The target is the putative copper chaperone CopZ from Christensenella, possibly a single domain of it: MHKIIKIEGMTCGHCAQRVETLLNQMENVSARVYLEQNAADVDVGAQVSDETLRAVVENAGFQVTSIE

The starting antibody Fv, numbered sequentially along each chain: VH: EVKLEESGGGLVQPGGSMKLSCVASGFSFIVRQMNWVRQSPEKGLDWVAEISKLRPLHVTHYAESVKGRFTISRDDSKNSVYLQMNNLRPEDTGIYYCTPTIRHLMYWGQGTLVTVSA VL: DVVMTQTPLSLPVSLGDQASISCRSSQSDPELIGLILVHWFLQKPGQSPKLLIYKNSKRFSGVPERFSGSGSGTDFTLKISRVEAEDLGVYFCSQRLLYTLTFGGGTKLEIK

Structure prediction before any mutation:
């Protein structure tokens, strides 16, 4: 299942990398973060909820504005 | 079954140009980022470029060694990714692979050989 | 410009031996060191590379349990508990950091 996480507050490559690594550490999540698009492209397996994805990004210090 | 079919390689002189193609099947191409990676005996595996899925434009990233000379592009209607290579140098010689990542797995085709030699 | 250094470059073994391959990232930025995820590939003669281990320690589907990965920070290890003939080839590590995908120089696993 493919989702797009829109993210505010990533101001540099280090921010984007931190979000990408944290998402990729989740079970059944594969992520690429694009700073230029304020977004993460994610491929999620069974039972990965939008709320769990949001929590990872927001606990990293950034704001999720949508998950599509 | 994921399949990746690279083509367009061959012999070219230094300073020349060449365009590589890759046709993909067996997965949803339009939602995937795609890469080019090359391999030579002297330098091993060497990442070349990436292109994102459409959002609202494609994002591209390049290895420093190819910036300004190579352009990655894609045609989602043909499940294809391309690499336009200009001002080729002998150190660009190698087997070029297109590689998506799907659920943590990096897939590789058979590659297409590019030889840059006088 | 980050490099991934693999040691050894060549690893001669007898079948049944344990093998250990090291991969070290030259990344020095404290903010990035803890974010490194390493992947391991095997390239058999005449073939393209195939994934073995991803995210430092996770085996890809169909990879035998004799393969294990470990490590963190800048130092990562691939181990093969009992080498079989089908394991021979060149092993590569990789990382992606700040949009750049970097590969190690390879380790050739070969019979003594």
């Amino acid at each position: 299942m493919h989702k797009i996480i829109k993210i505010e507050g990533m101001t540099c490559g280090h921010c984007a990398q931190r979000v990408e690594t944290l998402l990729n550490q989740m079970e059944n999540v594969s992520a690429r973060v694009y700073l230029e698009q304020n977004a993460a492209d994610v491929d999620v397996g069974a039972q990965v909820s939008d709320e769990t994805l949001r929590a990872v990004v927001e606990n990293a210090g950034f704001q999720v504005t949508s998950i599509e | 079954e994921v399949k990746l079919e690279e083509s367009g390689g061959g012999l070219v002189q230094p300073g020349g140009s060449m365009k590589l193609s890759c046709v993909a099947s067996g997965f949803s191409f339009i939602v995937r980022q795609m890469n080019w990676v090359r391999q030579s005996p002297e330098k091993g595996l060497d990442w070349v470029a990436e292109i994102s899925k459409l959002r609202p434009l494609h994002v591209t990233h390049y290895a420093e060694s190819v910036k300004g000379r190579f352009t990655i592009s894609r045609d989602d209607s043909k499940n294809s990714v391309y690499l336009q290579m200009n001002n080729l140098r002998p150190e660009d010689t190698g087997i070029y692979y297109c590689t998506p990542t799907i659920r943590h797995l990096m897939y590789w085709g058979q590659g297409t050989l590019v030889t840059v030699s006088a | 410009d980050v490099v991934m250094t693999q040691t050894p470059l060549s690893l001669p073994v007898s079948l049944g031996d344990q093998a250990s391959i090291s991969c070290r990232s030259s990344q020095s930025d404290p903010e990035l060191i803890g974010l490194i995820l390493v992947h391991w590939f095997l390239q058999k003669p005449g073939q393209s590379p195939k994934l073995l281990i991803y995210k430092n320690s996770k085996r890809f589907s169909g990879v035998p349990e004799r393969f294990s990965g470990s490590g963190s920070g800048t130092d990562f290890t691939l181990k093969i508990s009992r080498v079989e003939a089908e394991d021979l080839g060149v092993y590569f590590c990789s990382q992606r950091l700040l949009y750049t995908l970097t590969f190690g120089g390879g380790t050739k696993l070969e019979i003594k």

Every structure and outcome here is a computer prediction, and none has been measured.

## Mutant 1: heavy 52 and 57

We begin with heavy S52->D + L57->I, both in CDR-H2. The serine rests against target Y34, and the leucine only grazes target Q37.

The mutant ranks level with the start, which remains our working design. Aspartate still leans on Y34 and isoleucine still grazes Q37, so little changes locally.

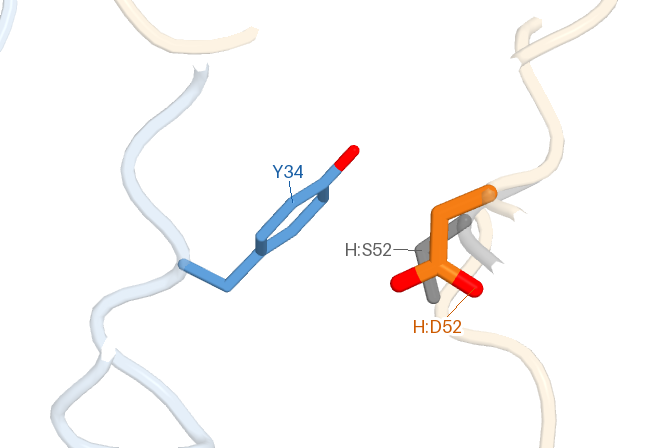
Heavy S52->D beside target Y34, with the old side chain in gray, the new one in orange and the target in blue. These views use one predicted model apiece and draw its polar contacts as dashes; the text goes by what most predictions agree on, which may be fewer bonds.

## Mutant 2: light 32 and 97

Next is light L32->S + L97->S. Both leucines lie against the helical target residue Q17, and L32 also reaches target H14.

This one ranks lower. S32 has no lasting contact, and S97 only skims target Q17, E20 and R32. Small polar side chains probably leave the helix poorly covered.

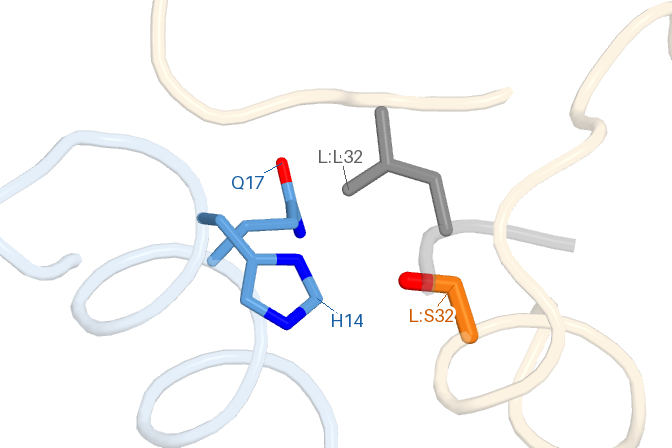
Light L32->S near target H14 and Q17.

## Mutant 3: heavy 102 and light 97

Now take heavy I102->N + light L97->Q. The isoleucine brushes target D43, and the leucine sits on target Q17.

The pair ranks higher and becomes the working design. Neither new residue makes more than a glancing contact, so there is no obvious local explanation. Nearby, light L32 reaches target R18, while light L35 trades contacts with target Q17 and R18 for L22 and Q25. Leucine at 97 appears dispensable, which casts suspicion on position 32 in mutant 2.

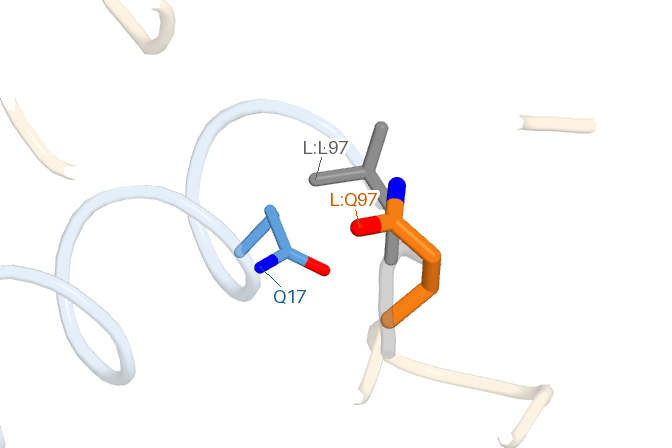
Light L97->Q next to target Q17.

## Mutant 4: heavy 57 and light 32

Here we have heavy L57->K + light L32->W. Heavy L57 hardly meets target Q37, while light L32 covers target Q17 and R18.

The result ranks lower. Lysine finds no stable partner, and tryptophan lies on target H14 instead of Q17 and R18. Leucine may fit this helix better than either a smaller or a larger residue, though neither replacement is tested alone.

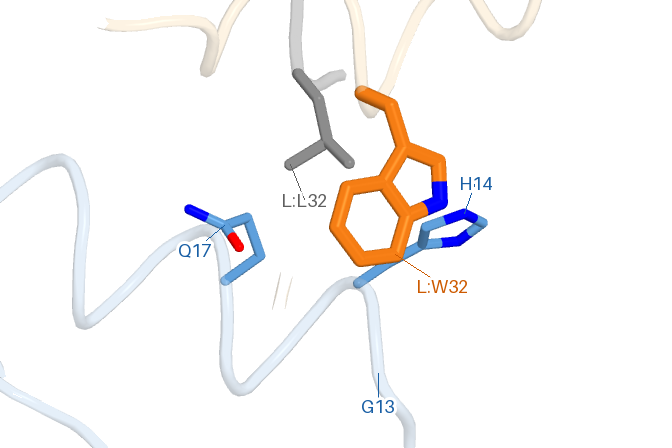
Light L32->W with target G13, H14 and Q17, the old binder overlaid on the new pose.

## Mutant 5: heavy 52 and 103

Consider heavy S52->G + R103->L. The serine touches target Y34, and the arginine now forms a salt bridge with target D43.

The ranking is about unchanged, and we keep the working design. Glycine scarcely reaches Y34, while L103 makes a backbone hydrogen bond to target S30. The salt bridge seems expendable, or new contacts make up for it.

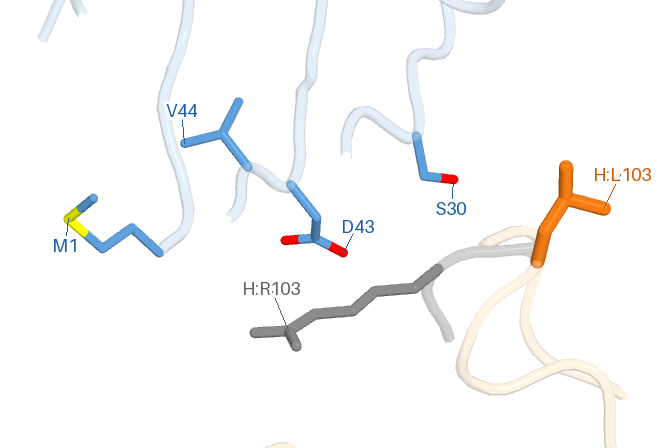
Heavy R103->L among target M1, S30, D43 and V44.

## Mutant 6: heavy 50 and light 98

This mutant is heavy E50->L + light L98->D. The glutamate pairs with target R32. The leucine nestles against target G13, A16 and V33, with backbone hydrogen bonds to target Q17 and R32.

It ranks far lower, and the predicted complex is too uncertain to read contacts from. Removing a salt bridge could be costly, as could putting a charge on a nonpolar patch, and we cannot separate the two.

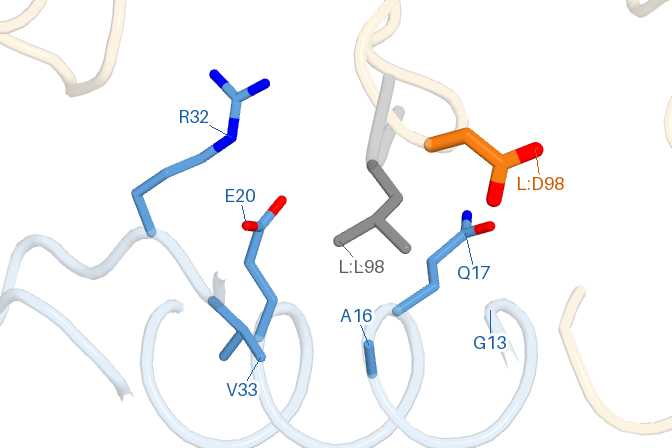
Light L98->D with target G13, A16, Q17, E20, R32 and V33.

## Mutant 7: heavy 50 and 52

In heavy E50->Q + S52->V, we change the charged partner of target R32 and the serine against target Y34.

The mutant ranks lower. Valine keeps the contact with Y34, but glutamine only brushes that ring and makes no salt bridge. Since glutamine is nearly the shape of glutamate, the missing charge is a likely cause, although valine may contribute.

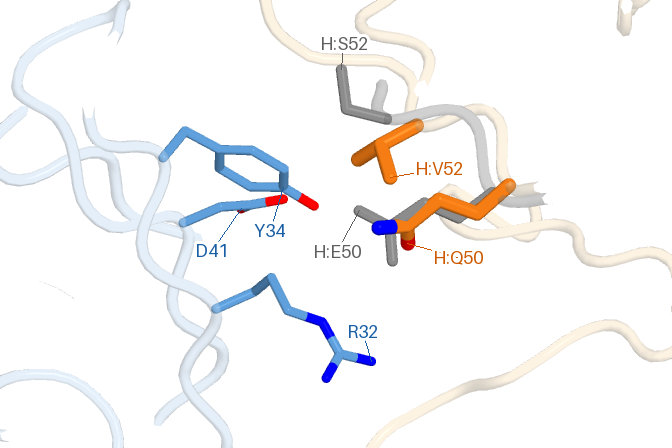
Heavy E50->Q + S52->V with target R32, Y34 and D41.

## Mutant 8: heavy 31 and 53

We move to heavy V31->S + K53->R. The valine touches target H2, and the lysine lies along target I4 and D41, all strand residues.

This combination ranks higher, and we carry both mutations forward. S31 has no persistent contact, but R53 hydrogen-bonds to H2 and forms salt bridges with target D41 and D43. Arginine's broad charged tip plausibly suits these neighboring acids, even as heavy R103 loses its own bridge to D43.

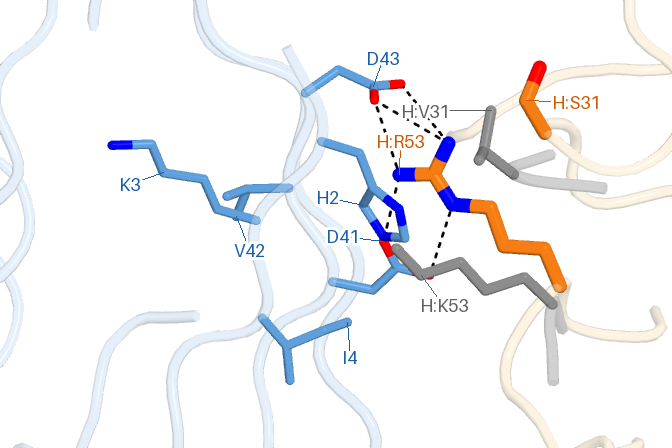
Heavy V31->S + K53->R facing target H2, I4, D41 and D43.

## Mutant 9: heavy 52, 57 and 103

Three mutations come together in heavy S52->N + L57->N + R103->I. The serine rests on target Y34, the leucine now has no regular partner, and the arginine just skims target N24 and S30.

The trio ranks higher, giving us a new working design. N52 keeps the Y34 contact and hydrogen-bonds to target Q37, which N57 also engages through a backbone hydrogen bond. I103 makes no lasting contact, and heavy R53 lets go of target H2 and D43. The added bonds to the Q37 loop may explain the gain, but no single mutation can claim it.

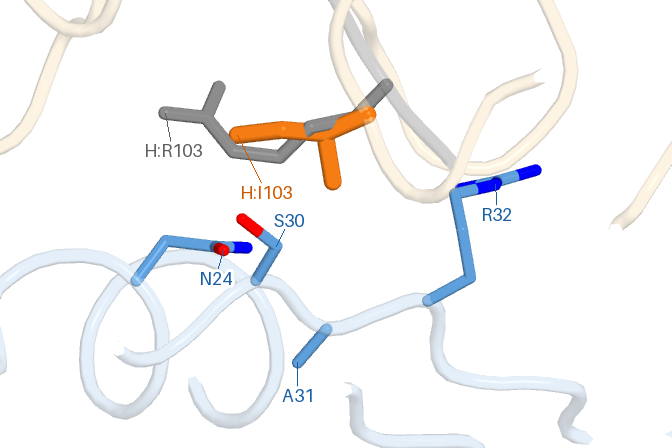
Heavy R103->I near target N24, S30, A31 and R32.

## Mutant 10: heavy 32 and 56

Now comes heavy R32->Y + P56->L. This arginine lies on target H2 and pairs with target D43, while the proline has no settled contact.

The mutant ranks about the same and is not adopted. Tyrosine keeps H2 without the salt bridge, and L56 reaches target I4, Y34 and D41. Meanwhile, heavy L54 loses target I4 and Q37, and heavy N52 loses its bond to Q37, so gains and losses may cancel.

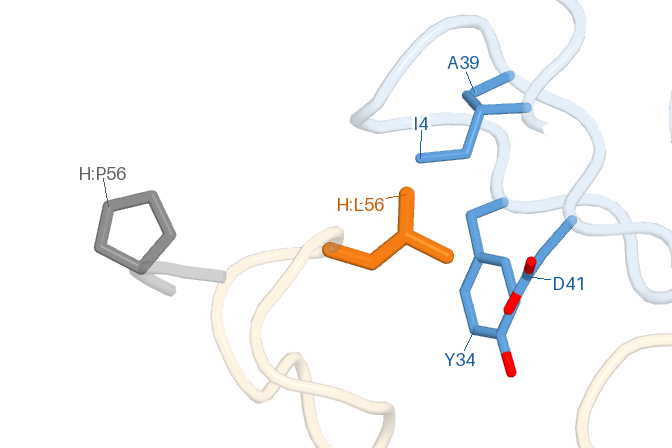
Heavy P56->L with target I4, Y34, A39 and D41, the old binder superimposed on the new pose.

## Mutant 11: heavy 32 and 55

Next we look at heavy R32->Y + R55->A. Heavy R32 again starts on target H2 and D43, and R55 by now has no consistent contact.

This pairing ranks higher and takes over as the working design. Y32 lies against H2, and A55 stays clear of the target. Heavy R53 regains H2, and heavy I103 settles onto target S30 with a backbone hydrogen bond. Mutant 10 has the same tyrosine, so the difference lies in removing R55, keeping P56, or both.

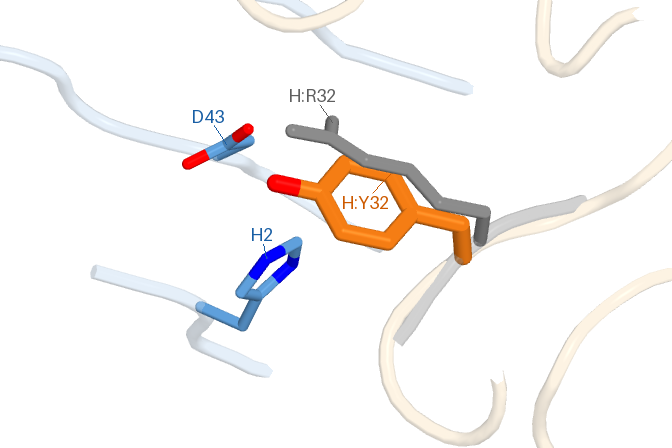
Heavy R32->Y beside target H2 and D43.

## Mutant 12: heavy 50 and 53

Take heavy E50->M + R53->D. The glutamate pairs with target R32 and hydrogen-bonds to target Y34, while the arginine touches target H2 and pairs with target D41.

The design ranks far lower. Methionine holds no contact, and D53, although it hydrogen-bonds to Y34, puts a negative charge beside D41. Two salt bridges lost and a repulsion added probably account for the drop.

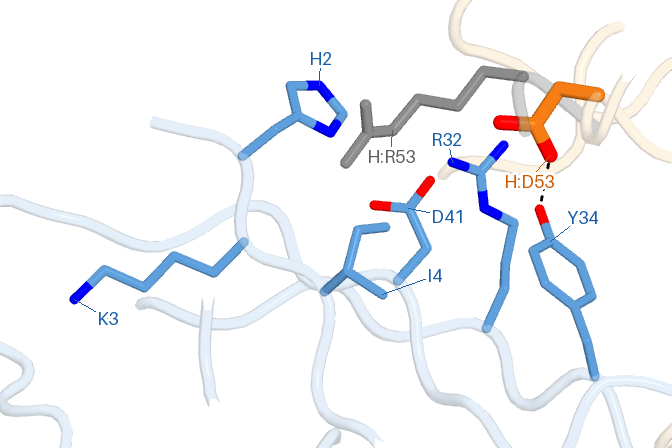
Heavy R53->D with target H2, I4, R32, Y34 and D41.

## Mutant 13: heavy 32 and light 37

Here the mutations are heavy Y32->G + light L37->W. The tyrosine covers target H2, and the leucine meets target N24 and Q25 at the end of the helix.

We get a much lower ranking. Glycine leaves H2, and neighboring heavy S31 loses its hold there too. Tryptophan keeps the leucine's contacts and adds target T21. Uncovering H2 is a plausible cause, perhaps compounded by a looser loop or the tryptophan's bulk.

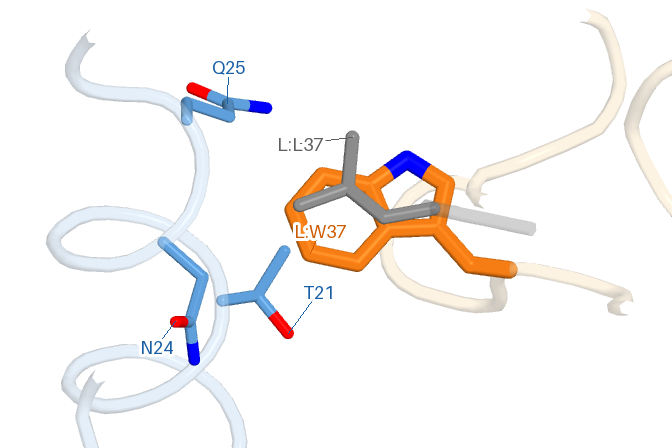
Light L37->W against target T21, N24 and Q25.

## Mutant 14: heavy 32 and 52

We turn to heavy Y32->S + N52->L. The tyrosine sits on target H2, and the asparagine touches target Y34 while hydrogen-bonding to target Q37.

It ranks lower. Serine, like glycine, fails to hold H2. Leucine retains Y34, but its side chain cannot bond to Q37, and heavy E50 also loses Y34. Either mutation could be responsible.

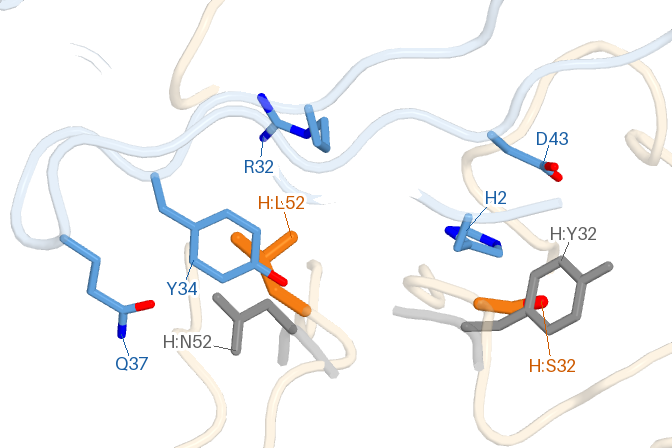
Heavy Y32->S + N52->L with target H2, R32, Y34, Q37 and D43.

## Mutant 15: heavy 54 and light 31

Consider heavy L54->Y + light E31->F. The leucine lies against target I4 and Q37. The glutamate touches target H14 and forms a salt bridge with target R18.

This mutant ranks far lower, with no reliable arrangement predicted for the complex. Phenylalanine cannot make that salt bridge, and tyrosine may crowd the leucine's site, but both explanations are conjecture.

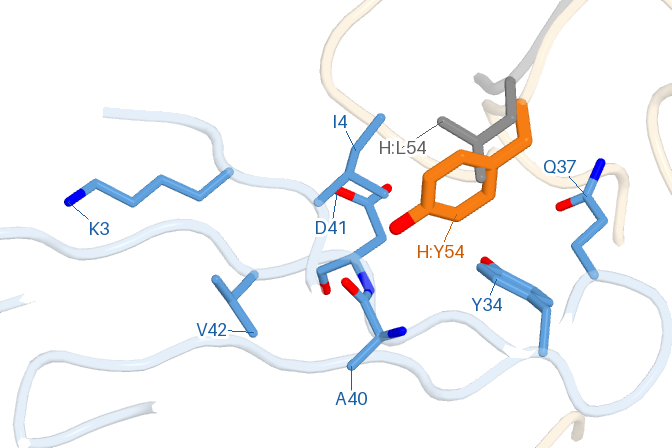
Heavy L54->Y laid onto the working design's pose, with target I4, Y34, Q37 and D41.

## Mutant 16: heavy 54 and light 29

Now we have heavy L54->K + light D29->N. The leucine contacts target I4 and Q37, and the aspartate hydrogen-bonds to target H14.

The pair ranks lower. Lysine keeps Q37 but loses the hydrophobic I4, and asparagine only grazes H14. Leucine's compact nonpolar shape may suit this site, though the lost hydrogen bond could matter as much.

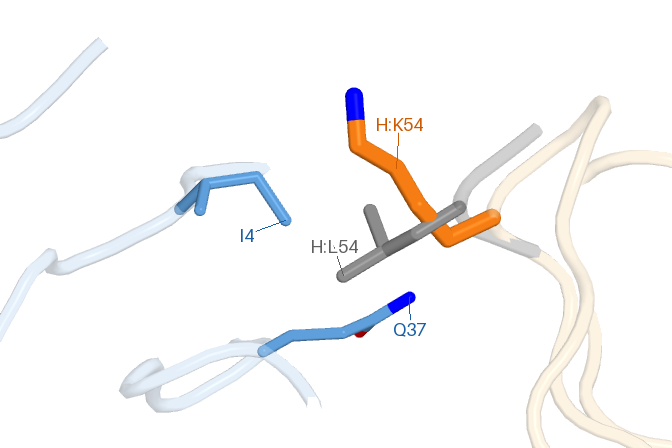
Heavy L54->K near target I4 and Q37.

## What this target asks for

The best design is mutant 11, which ranks far higher than the start and has a confidently predicted interface. It carries heavy V31->S + R32->Y + S52->N + K53->R + R55->A + L57->N + I102->N + R103->I, together with light L97->Q.

Its sequence is: VH: EVKLEESGGGLVQPGGSMKLSCVASGFSFISYQMNWVRQSPEKGLDWVAEINRLAPNHVTHYAESVKGRFTISRDDSKNSVYLQMNNLRPEDTGIYYCTPTNIHLMYWGQGTLVTVSA VL: DVVMTQTPLSLPVSLGDQASISCRSSQSDPELIGLILVHWFLQKPGQSPKLLIYKNSKRFSGVPERFSGSGSGTDFTLKISRVEAEDLGVYFCSQRQLYTLTFGGGTKLEIK

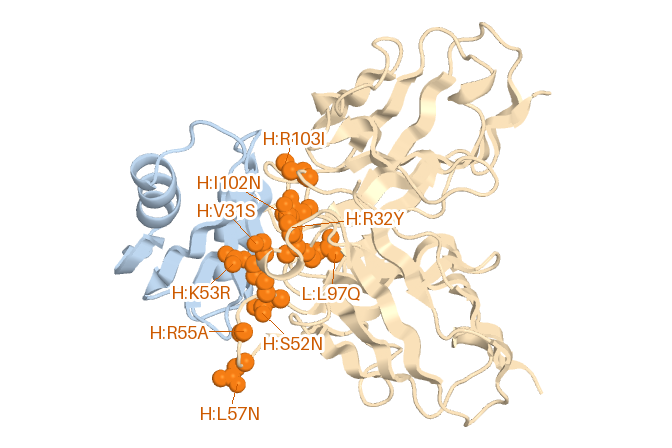
The final complex, with the target in pale blue, the binder in pale orange and the side chains that differ from the start as orange spheres.

Because mutations always come in groups, each preference is an inference. On the target's strands, the predictions favor matched charges: glutamate at heavy 50 for target R32, and arginine at heavy 53 for target D41. They also favor a large side chain such as tyrosine at heavy 32 over target H2, leucine at heavy 54 against target I4, and asparagines at heavy 52 and 57 by target Q37.

Along the helix, they favor keeping light D29 for target H14 and light E31 for target R18. Leucines suit light 32 over target Q17 and R18, light 37 by target N24 and Q25, and light 98 on the nonpolar patch around target A16.

The changes to avoid, by these predictions, are neutralizing heavy 50, placing an acid at heavy 53 or light 98, shrinking heavy 32 to glycine or serine, and replacing the leucines at heavy 54, light 32 or light 37 with large aromatic rings.